# Fitting a minibinder to a GNAT family acetyltransferase

How do you cover a greasy patch that has charges scattered around it? This site on a GNAT family acetyltransferase from Eubacteriales mixes prolines, leucines, phenylalanine and methionine with lysines, arginine and glutamate, and a 76-residue helical binder has to accommodate them all.

Target sequence: MNNRKSFYDVSSFYNKKAILKCSFKGMRYQVQGVSKEDDEKVLQADVWPEPFCYEKTPLDFHTVKEFEYSEDGLDKVYGWICEQYEARKDEWDFALKNPLDKAKQMGLM

Starting binder: QSFKEKAVLLLAEATRHSGSMSKEEKKAKVKDIIRELREIAGGKFSEEDKKAMIELAELMGDSEMVELFKEALKNQ

The predicted pose of the binder on its target:
């Protein structure tokens, strides 16, 4: 997996409304702060397979989880994304090596 | 290896790294991809080939690369 430092910090990155967008060996992932009701914010983590971007990949292929909007929550985001990679390695490897087949599974090719 | 299969592979690889690329790096990458795909297309792109490249670039989601493809393909 990419290291924890590549997820930055809430204070220096997510508070500035930046969105982390990365890839690792066929798994793509995105992390952003999302405002919920009134004053509540969460960190939203989303993983999906290659080859297409977040917006063009059908929802059925996304796995999404919300975490506390805090530095501790960001540590848990990192751990969860590492778990998603390790638990689903064959899925990610298939997407990396077979992007046309994956695109057909998504109904986009 | 078919034209579309190679195009998806090249574009996915380029987009995987595009977040760390300058505009000039993206421009160079687009030129390299076009050169490889032109060889597969037999030296000349059909309008269908150009449309397919742009559509695939749009699915990859880097809008700057999409515009660079559109510009580069005007003269192909």
């Amino acid at each position: 997996m990419n290291n924890r430092k590549s997820f930055y910090d809430v204070s220096s990155f997510y508070n500035k409304k930046a969105i982390l967008k990365c890839s690792f060996k066929g798994m793509r992932y995105q992390v952003q702060g999302v405002s919920k009701e009134d004053d509540e914010k969460v960190l939203q983590a989303d993983v999906w397979p290659e080859p297409f971007c977040y917006e063009k990949t059908p929802l059925d292929f996304h796995t999404v989880k919300e975490f506390e909007y805090s530095e501790d929550g960001l540590d848990k985001v990192y751990g969860w994304i590492c778990e998603q990679y390790e638990a689903r390695k064959d899925e990610w490897d298939f997407a990396l090596k077979n992007p046309l087949d994956k695109a057909k599974q998504m109904g986009l090719m | 290896q078919s034209f579309k299969e190679k195009a998806v592979l090249l574009l996915a690889e380029a987009t995987r790294h595009s977040g760390s690329m300058s505009k000039e790096e993206k421009k160079a990458k687009v030129k390299d991809i076009i050169r490889e795909l032109r060889e597969i297309a037999g030296g000349k792109f059909s309008e269908e080939d150009k449309k397919a490249m742009i559509e695939l670039a749009e699915l990859m989601g880097d809008s700057e690369m999409v515009e660079l493809f559109k510009e580069a393909l005007k003269n192909q």

All structures and outcomes here are computed, and none has been checked by experiment. Each mutant is compared with the running best, initially the starting binder.

## Leu68Ile

Problem: The binder's Leu68, in helix 4, makes no steady target contact. Is predicted binding lost with Leu68Ile?

Solution: No, it's preserved. Isoleucine also stays off the interface, which likely explains the indifference. Leu68 stays.

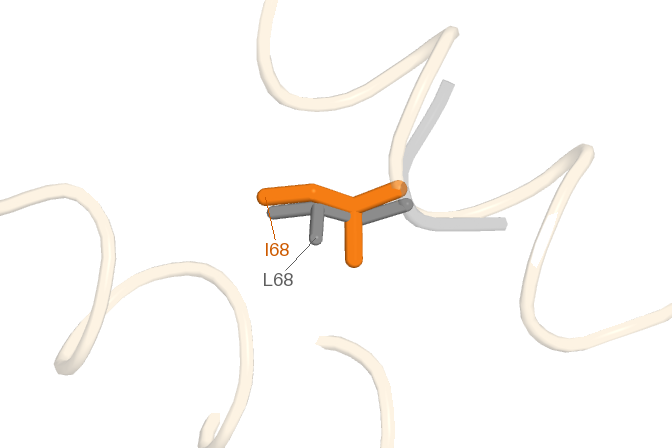
Leu68Ile, with no target residue close enough to draw; close-ups show old side chains in gray, new ones in orange and target residues in blue. The close-ups each come from a single predicted structure, whose polar contacts are dashed; the discussion ignores those that don't recur across predictions.

## Leu56Gln

Problem: The binder's Leu56, in helix 3, rests against the target's Met109. Is predicted binding preserved in the Leu56Gln mutant?

Solution: Yes, essentially. Glutamine only grazes the target's Phe52, and nearby contacts reshuffle, suggesting that this leucine contributes little. The replacement is not kept.

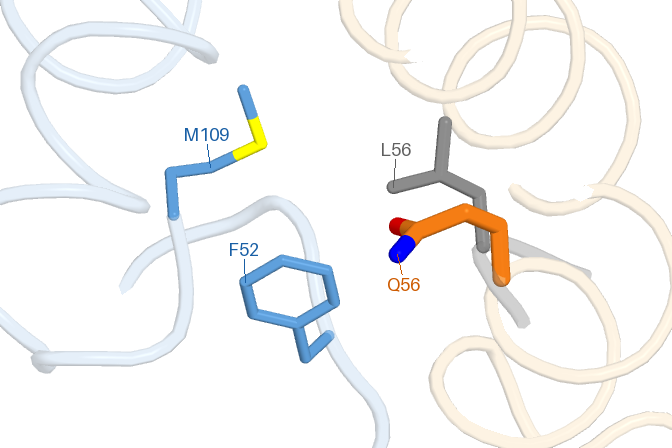
Leu56Gln with the target's Phe52 and Met109.

## Met60Trp

Problem: The binder's Met60, in helix 3, lies against the target's Pro51 and Phe52. How would Met60Trp change the interaction?

Solution: It would greatly weaken it, by prediction. No reliable bound arrangement emerges, perhaps because the rigid indole cannot fit where flexible methionine does. Met60 stays.

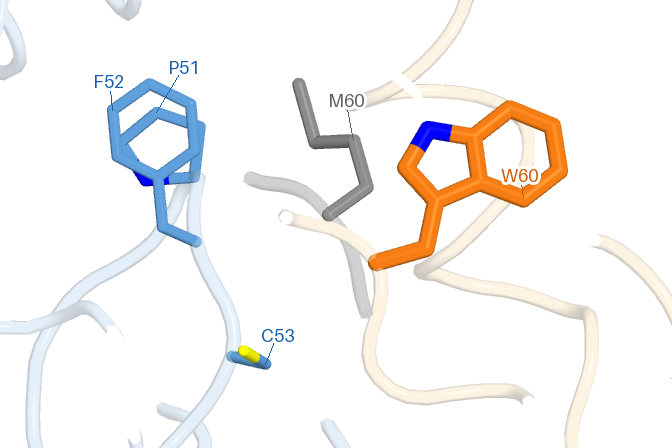
Met60Trp with the target's Pro51, Phe52 and Cys53.

## Arg16Ala

Problem: The binder's Arg16, in helix 1, forms a salt bridge with the target's Glu50. What's the predicted binding outcome of Arg16Ala?

Solution: A large improvement, making this the running best. Alanine just brushes the target's Ser23, Glu50 and Leu96. Elsewhere, binder Val8 gains target Leu100, Ala12 gains Pro99, and Met60 makes a backbone hydrogen bond to Arg28, though Leu56 loses Met109. Removing bulk probably lets the binder settle in, outweighing the salt bridge.

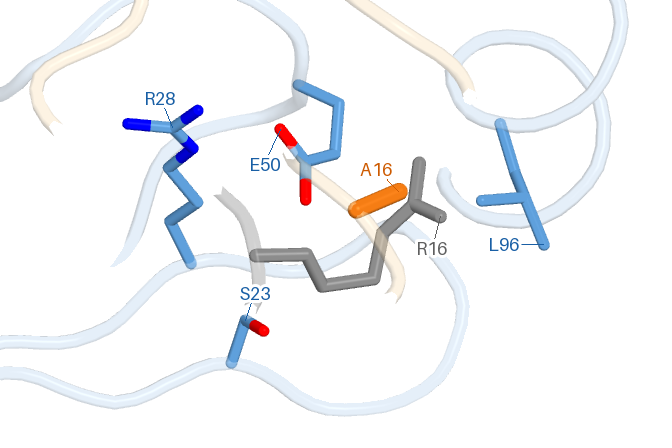
Arg16Ala with the target's Ser23, Arg28, Glu50 and Leu96.

## Met60Val

Problem: The binder's Met60 now touches the target's Arg28, Pro51 and Phe52. Is predicted binding lost with Met60Val?

Solution: Yes, it declines sharply, and the binder cannot be placed with confidence. Short, branched valine may lack methionine's reach, and it suits helices less well. Met60 stays.

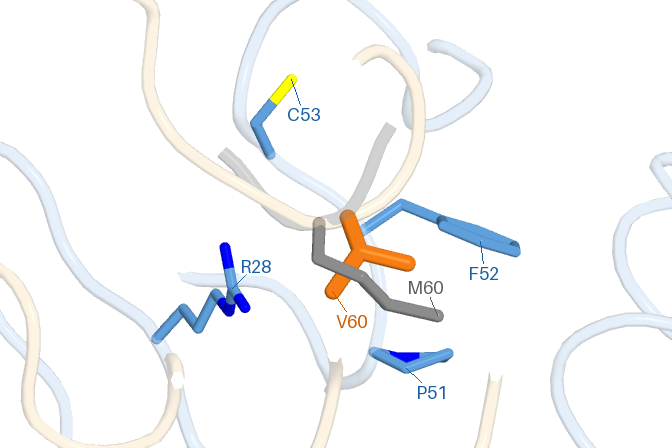
Met60Val with the target's Arg28, Pro51, Phe52 and Cys53.

## Val8Leu

Problem: The binder's Val8, in helix 1, meets the target's Leu100 and Met109. Is predicted binding preserved in the Val8Leu mutant?

Solution: Preserved and improved. Leucine keeps those partners and adds Phe52 and Pro99, so its extra length seems to fill the hydrophobic patch better. This becomes the running best.

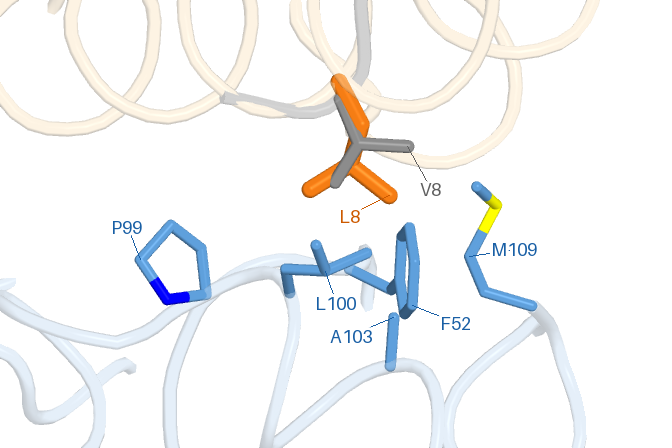
Val8Leu with the target's Phe52, Pro99, Leu100, Ala103 and Met109.

## Lys4Ile

Problem: The binder's Lys4, in helix 1, leans on the target's Met109. How would Lys4Ile change the interaction?

Solution: It is predicted to weaken it greatly. Isoleucine hardly reaches Met109, suggesting that lysine's long, flexible chain serves better than a compact hydrophobic group. Lys4 stays.

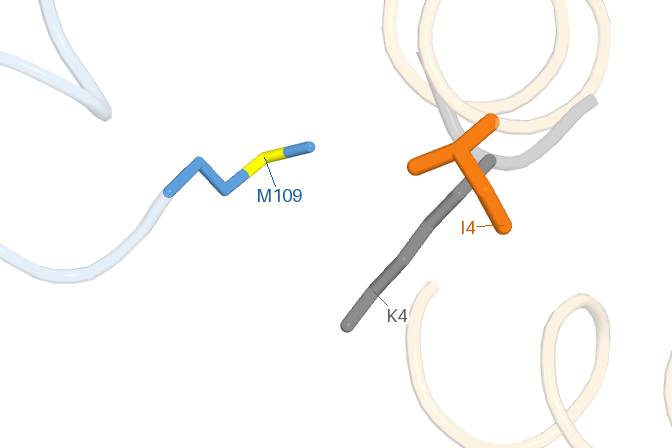
Lys4Ile with the target's Met109.

## Met60Asp

Problem: In the running best, Met60 contacts the target's Phe52 and keeps its backbone hydrogen bond to Arg28. What's the predicted binding outcome of Met60Asp?

Solution: A large reduction. Aspartate adds a salt bridge to Arg28 but gives up Phe52, and binder Leu8 loses target Pro99. The charge pair apparently cannot repay the lost nonpolar contact. Met60 stays.

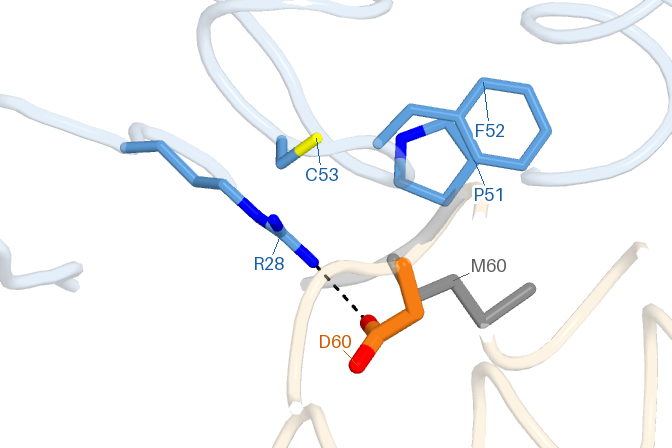
Met60Asp with the target's Arg28, Pro51, Phe52 and Cys53.

## Ala16Glu

Problem: The binder's Ala16 lightly touches the target's Ser23, Glu50 and Leu96. Is predicted binding lost with Ala16Glu?

Solution: Yes, it falls steeply. Glutamate presses against Leu96, while binder Leu8 loses target Pro99. Added bulk may dislodge the helix, and repulsion from Glu50 could compound that. Ala16 stays.

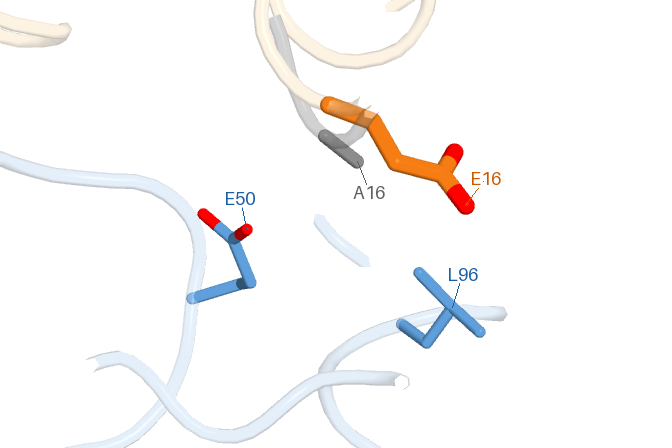
Ala16Glu with the target's Glu50 and Leu96.

## Leu8Thr

Problem: The binder's Leu8 nestles among the target's Phe52, Pro99, Leu100 and Met109. Is predicted binding preserved in the Leu8Thr mutant?

Solution: No, it's reduced. Threonine retains only Leu100 and is probably too short and polar for this patch. Leu8 stays.

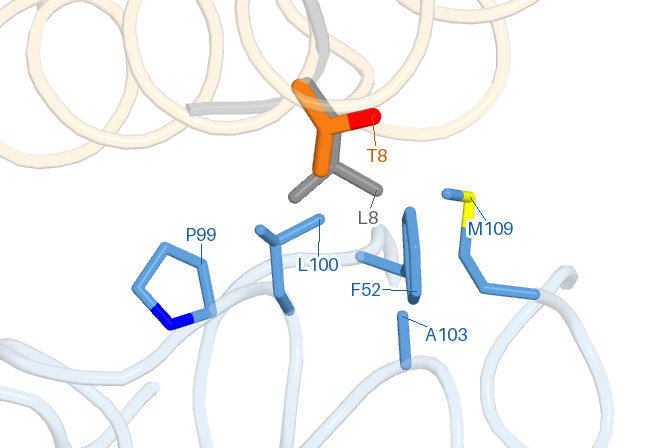
Leu8Thr with the target's Phe52, Pro99, Leu100, Ala103 and Met109.

## Ala16Leu

Problem: The binder's Ala16 skims the target's Ser23, Glu50 and Leu96. How would Ala16Leu change the interaction?

Solution: It would weaken it severely in the prediction, which finds no dependable complex. Positive, negative and neutral side chains have all fared far worse than alanine here, pointing to size as the problem. Ala16 stays.

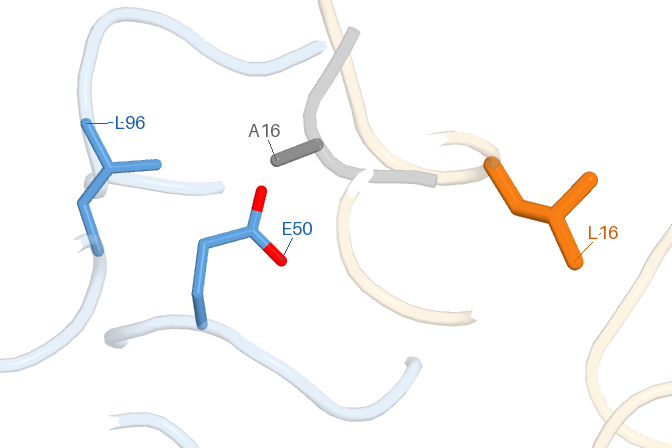
Ala16Leu, laid onto the earlier design's pose, with the target's Glu50 and Leu96.

## Leu59Met

Problem: The binder's Leu59, in helix 3, contacts the target's Phe52 and Lys56, and its backbone hydrogen-bonds to that of Cys53. What's the predicted binding outcome of Leu59Met?

Solution: An improvement, and a new running best. Methionine keeps these contacts and also reaches the target's Leu108. Its unbranched chain may fit more easily, though the contacts alone don't establish the cause.

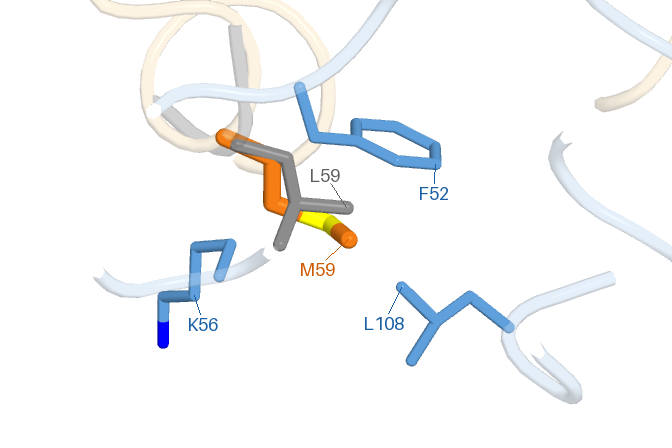
Leu59Met with the target's Phe52, Lys56 and Leu108.

## Lys4Arg

Problem: The binder's Lys4 still lies along the target's Met109. Is predicted binding lost with Lys4Arg?

Solution: No, it's preserved. Arginine maintains the contact, consistent with a preference for a long, flexible, positively charged side chain. With nothing gained, Lys4 stays.

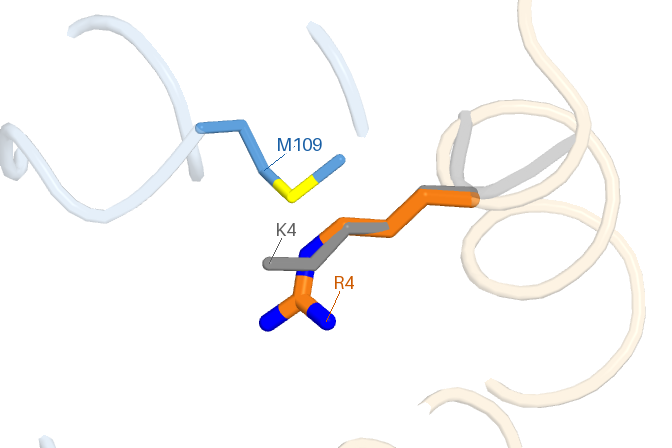
Lys4Arg with the target's Met109.

## Glu5Gln

Problem: The binder's Glu5, in helix 1, touches the target's Leu100 and Met109 and forms a salt bridge with Lys104. Is predicted binding preserved in the Glu5Gln mutant?

Solution: Yes, essentially. Glutamine keeps only Leu100, so the salt bridge appears dispensable when a similarly shaped polar residue takes over. The running best retains Glu5.

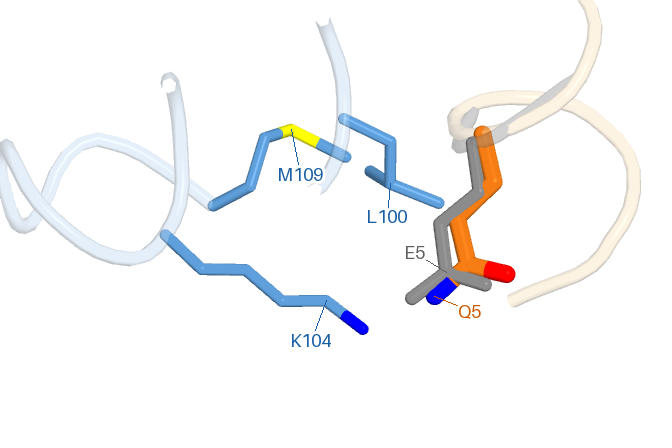
Glu5Gln with the target's Leu100, Lys104 and Met109.

## Met59Ala

Problem: The binder's Met59 meets the target's Phe52, Lys56 and Leu108, with a backbone bond to Cys53. How would Met59Ala change the interaction?

Solution: It likely wouldn't change predicted binding. Alanine loses Leu108 but keeps the rest, so reaching Leu108 is a poor explanation for methionine's earlier gain. Shedding leucine's branched shape may matter more. Met59 stays.

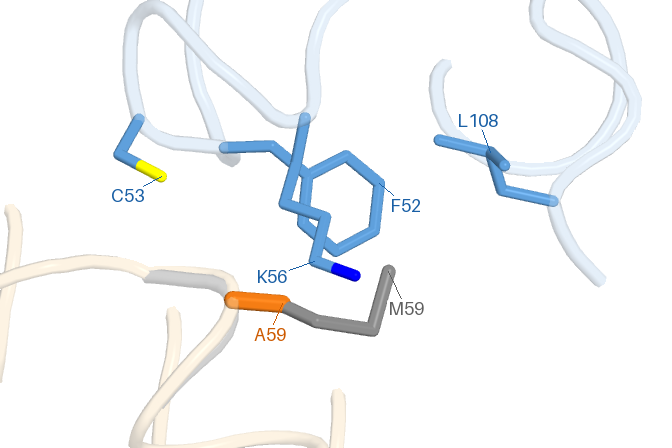
Met59Ala with the target's Phe52, Cys53, Lys56 and Leu108.

## Met60Phe

Problem: The binder's Met60 sits against the target's Phe52, with a backbone bond to Arg28. What's the predicted binding outcome of Met60Phe?

Solution: A reduction, though milder than with the other replacements here. Phenylalanine keeps both contacts and adds Pro51, so the contacts don't explain the decline. A stiff ring may simply fit less comfortably. Met60 stays.

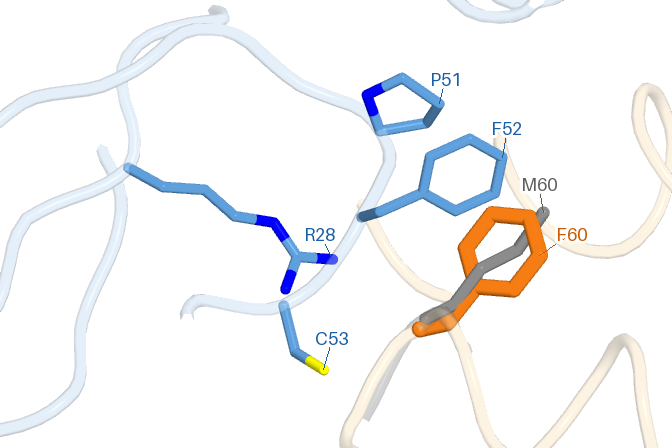
Met60Phe with the target's Arg28, Pro51, Phe52 and Cys53.

## Glu5Phe

Problem: The binder's Glu5 lies beside the target's Leu100 and Met109 while pairing with Lys104. Is predicted binding lost with Glu5Phe?

Solution: Yes, it drops drastically, leaving the binder's placement uncertain. Since neutral glutamine is tolerated, the ring's bulk or lack of polarity is a likelier cause than the missing charge. Glu5 stays.

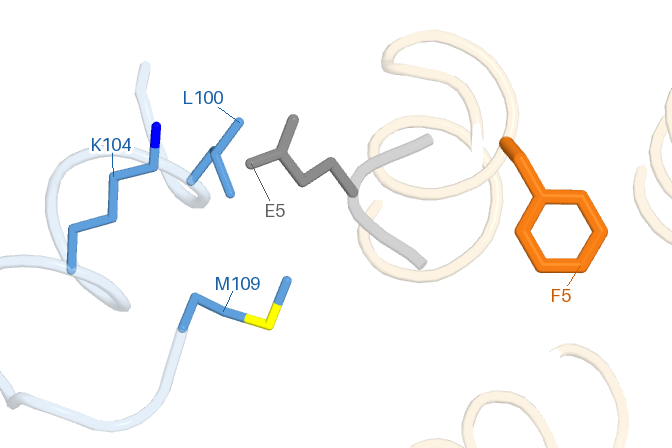
Glu5Phe, laid onto the earlier design's pose, with the target's Leu100, Lys104 and Met109.

## What this target wants

The best design overall is Val8Leu + Arg16Ala + Leu59Met. It has a confidently modelled interface and is predicted to bind far better than the starting binder.

Final binder: QSFKEKALLLLAEATAHSGSMSKEEKKAKVKDIIRELREIAGGKFSEEDKKAMIELAEMMGDSEMVELFKEALKNQ

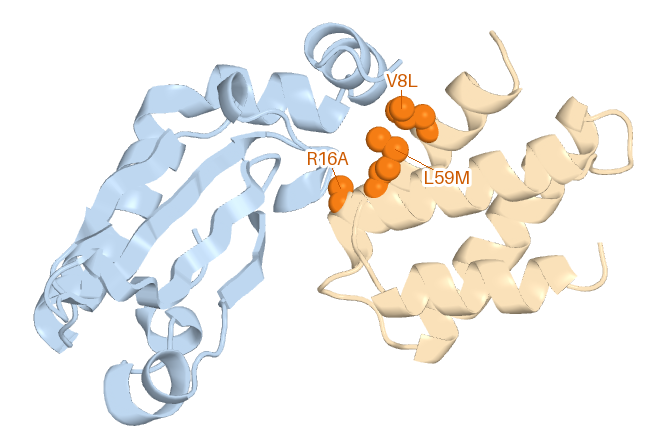
The final complex, with the target in pale blue, the binder in pale orange and side chains that differ from the start as orange spheres.

Helices 1 and 3 carry the interface. In helix 1, the predictions favor leucine at position 8, spanning the target's Phe52, Pro99, Leu100 and Met109, while binder Leu9 and Ala12 also meet Pro99. They favor small alanine at 16, long lysine or arginine at 4, and polar glutamate or glutamine at 5.

In helix 3, they favor flexible methionine at 60, against the target's Phe52. Position 59, whose backbone bonds to the target's Cys53, accepts methionine or alanine. Binder positions 56 and 68 are indifferent to the replacements tried.

The predictions argue against bulk at 16, short side chains at 8, isoleucine at 4, phenylalanine at 5, and rings or short side chains at 60. Above all, they favor a close nonpolar fit over salt bridges gained at its expense.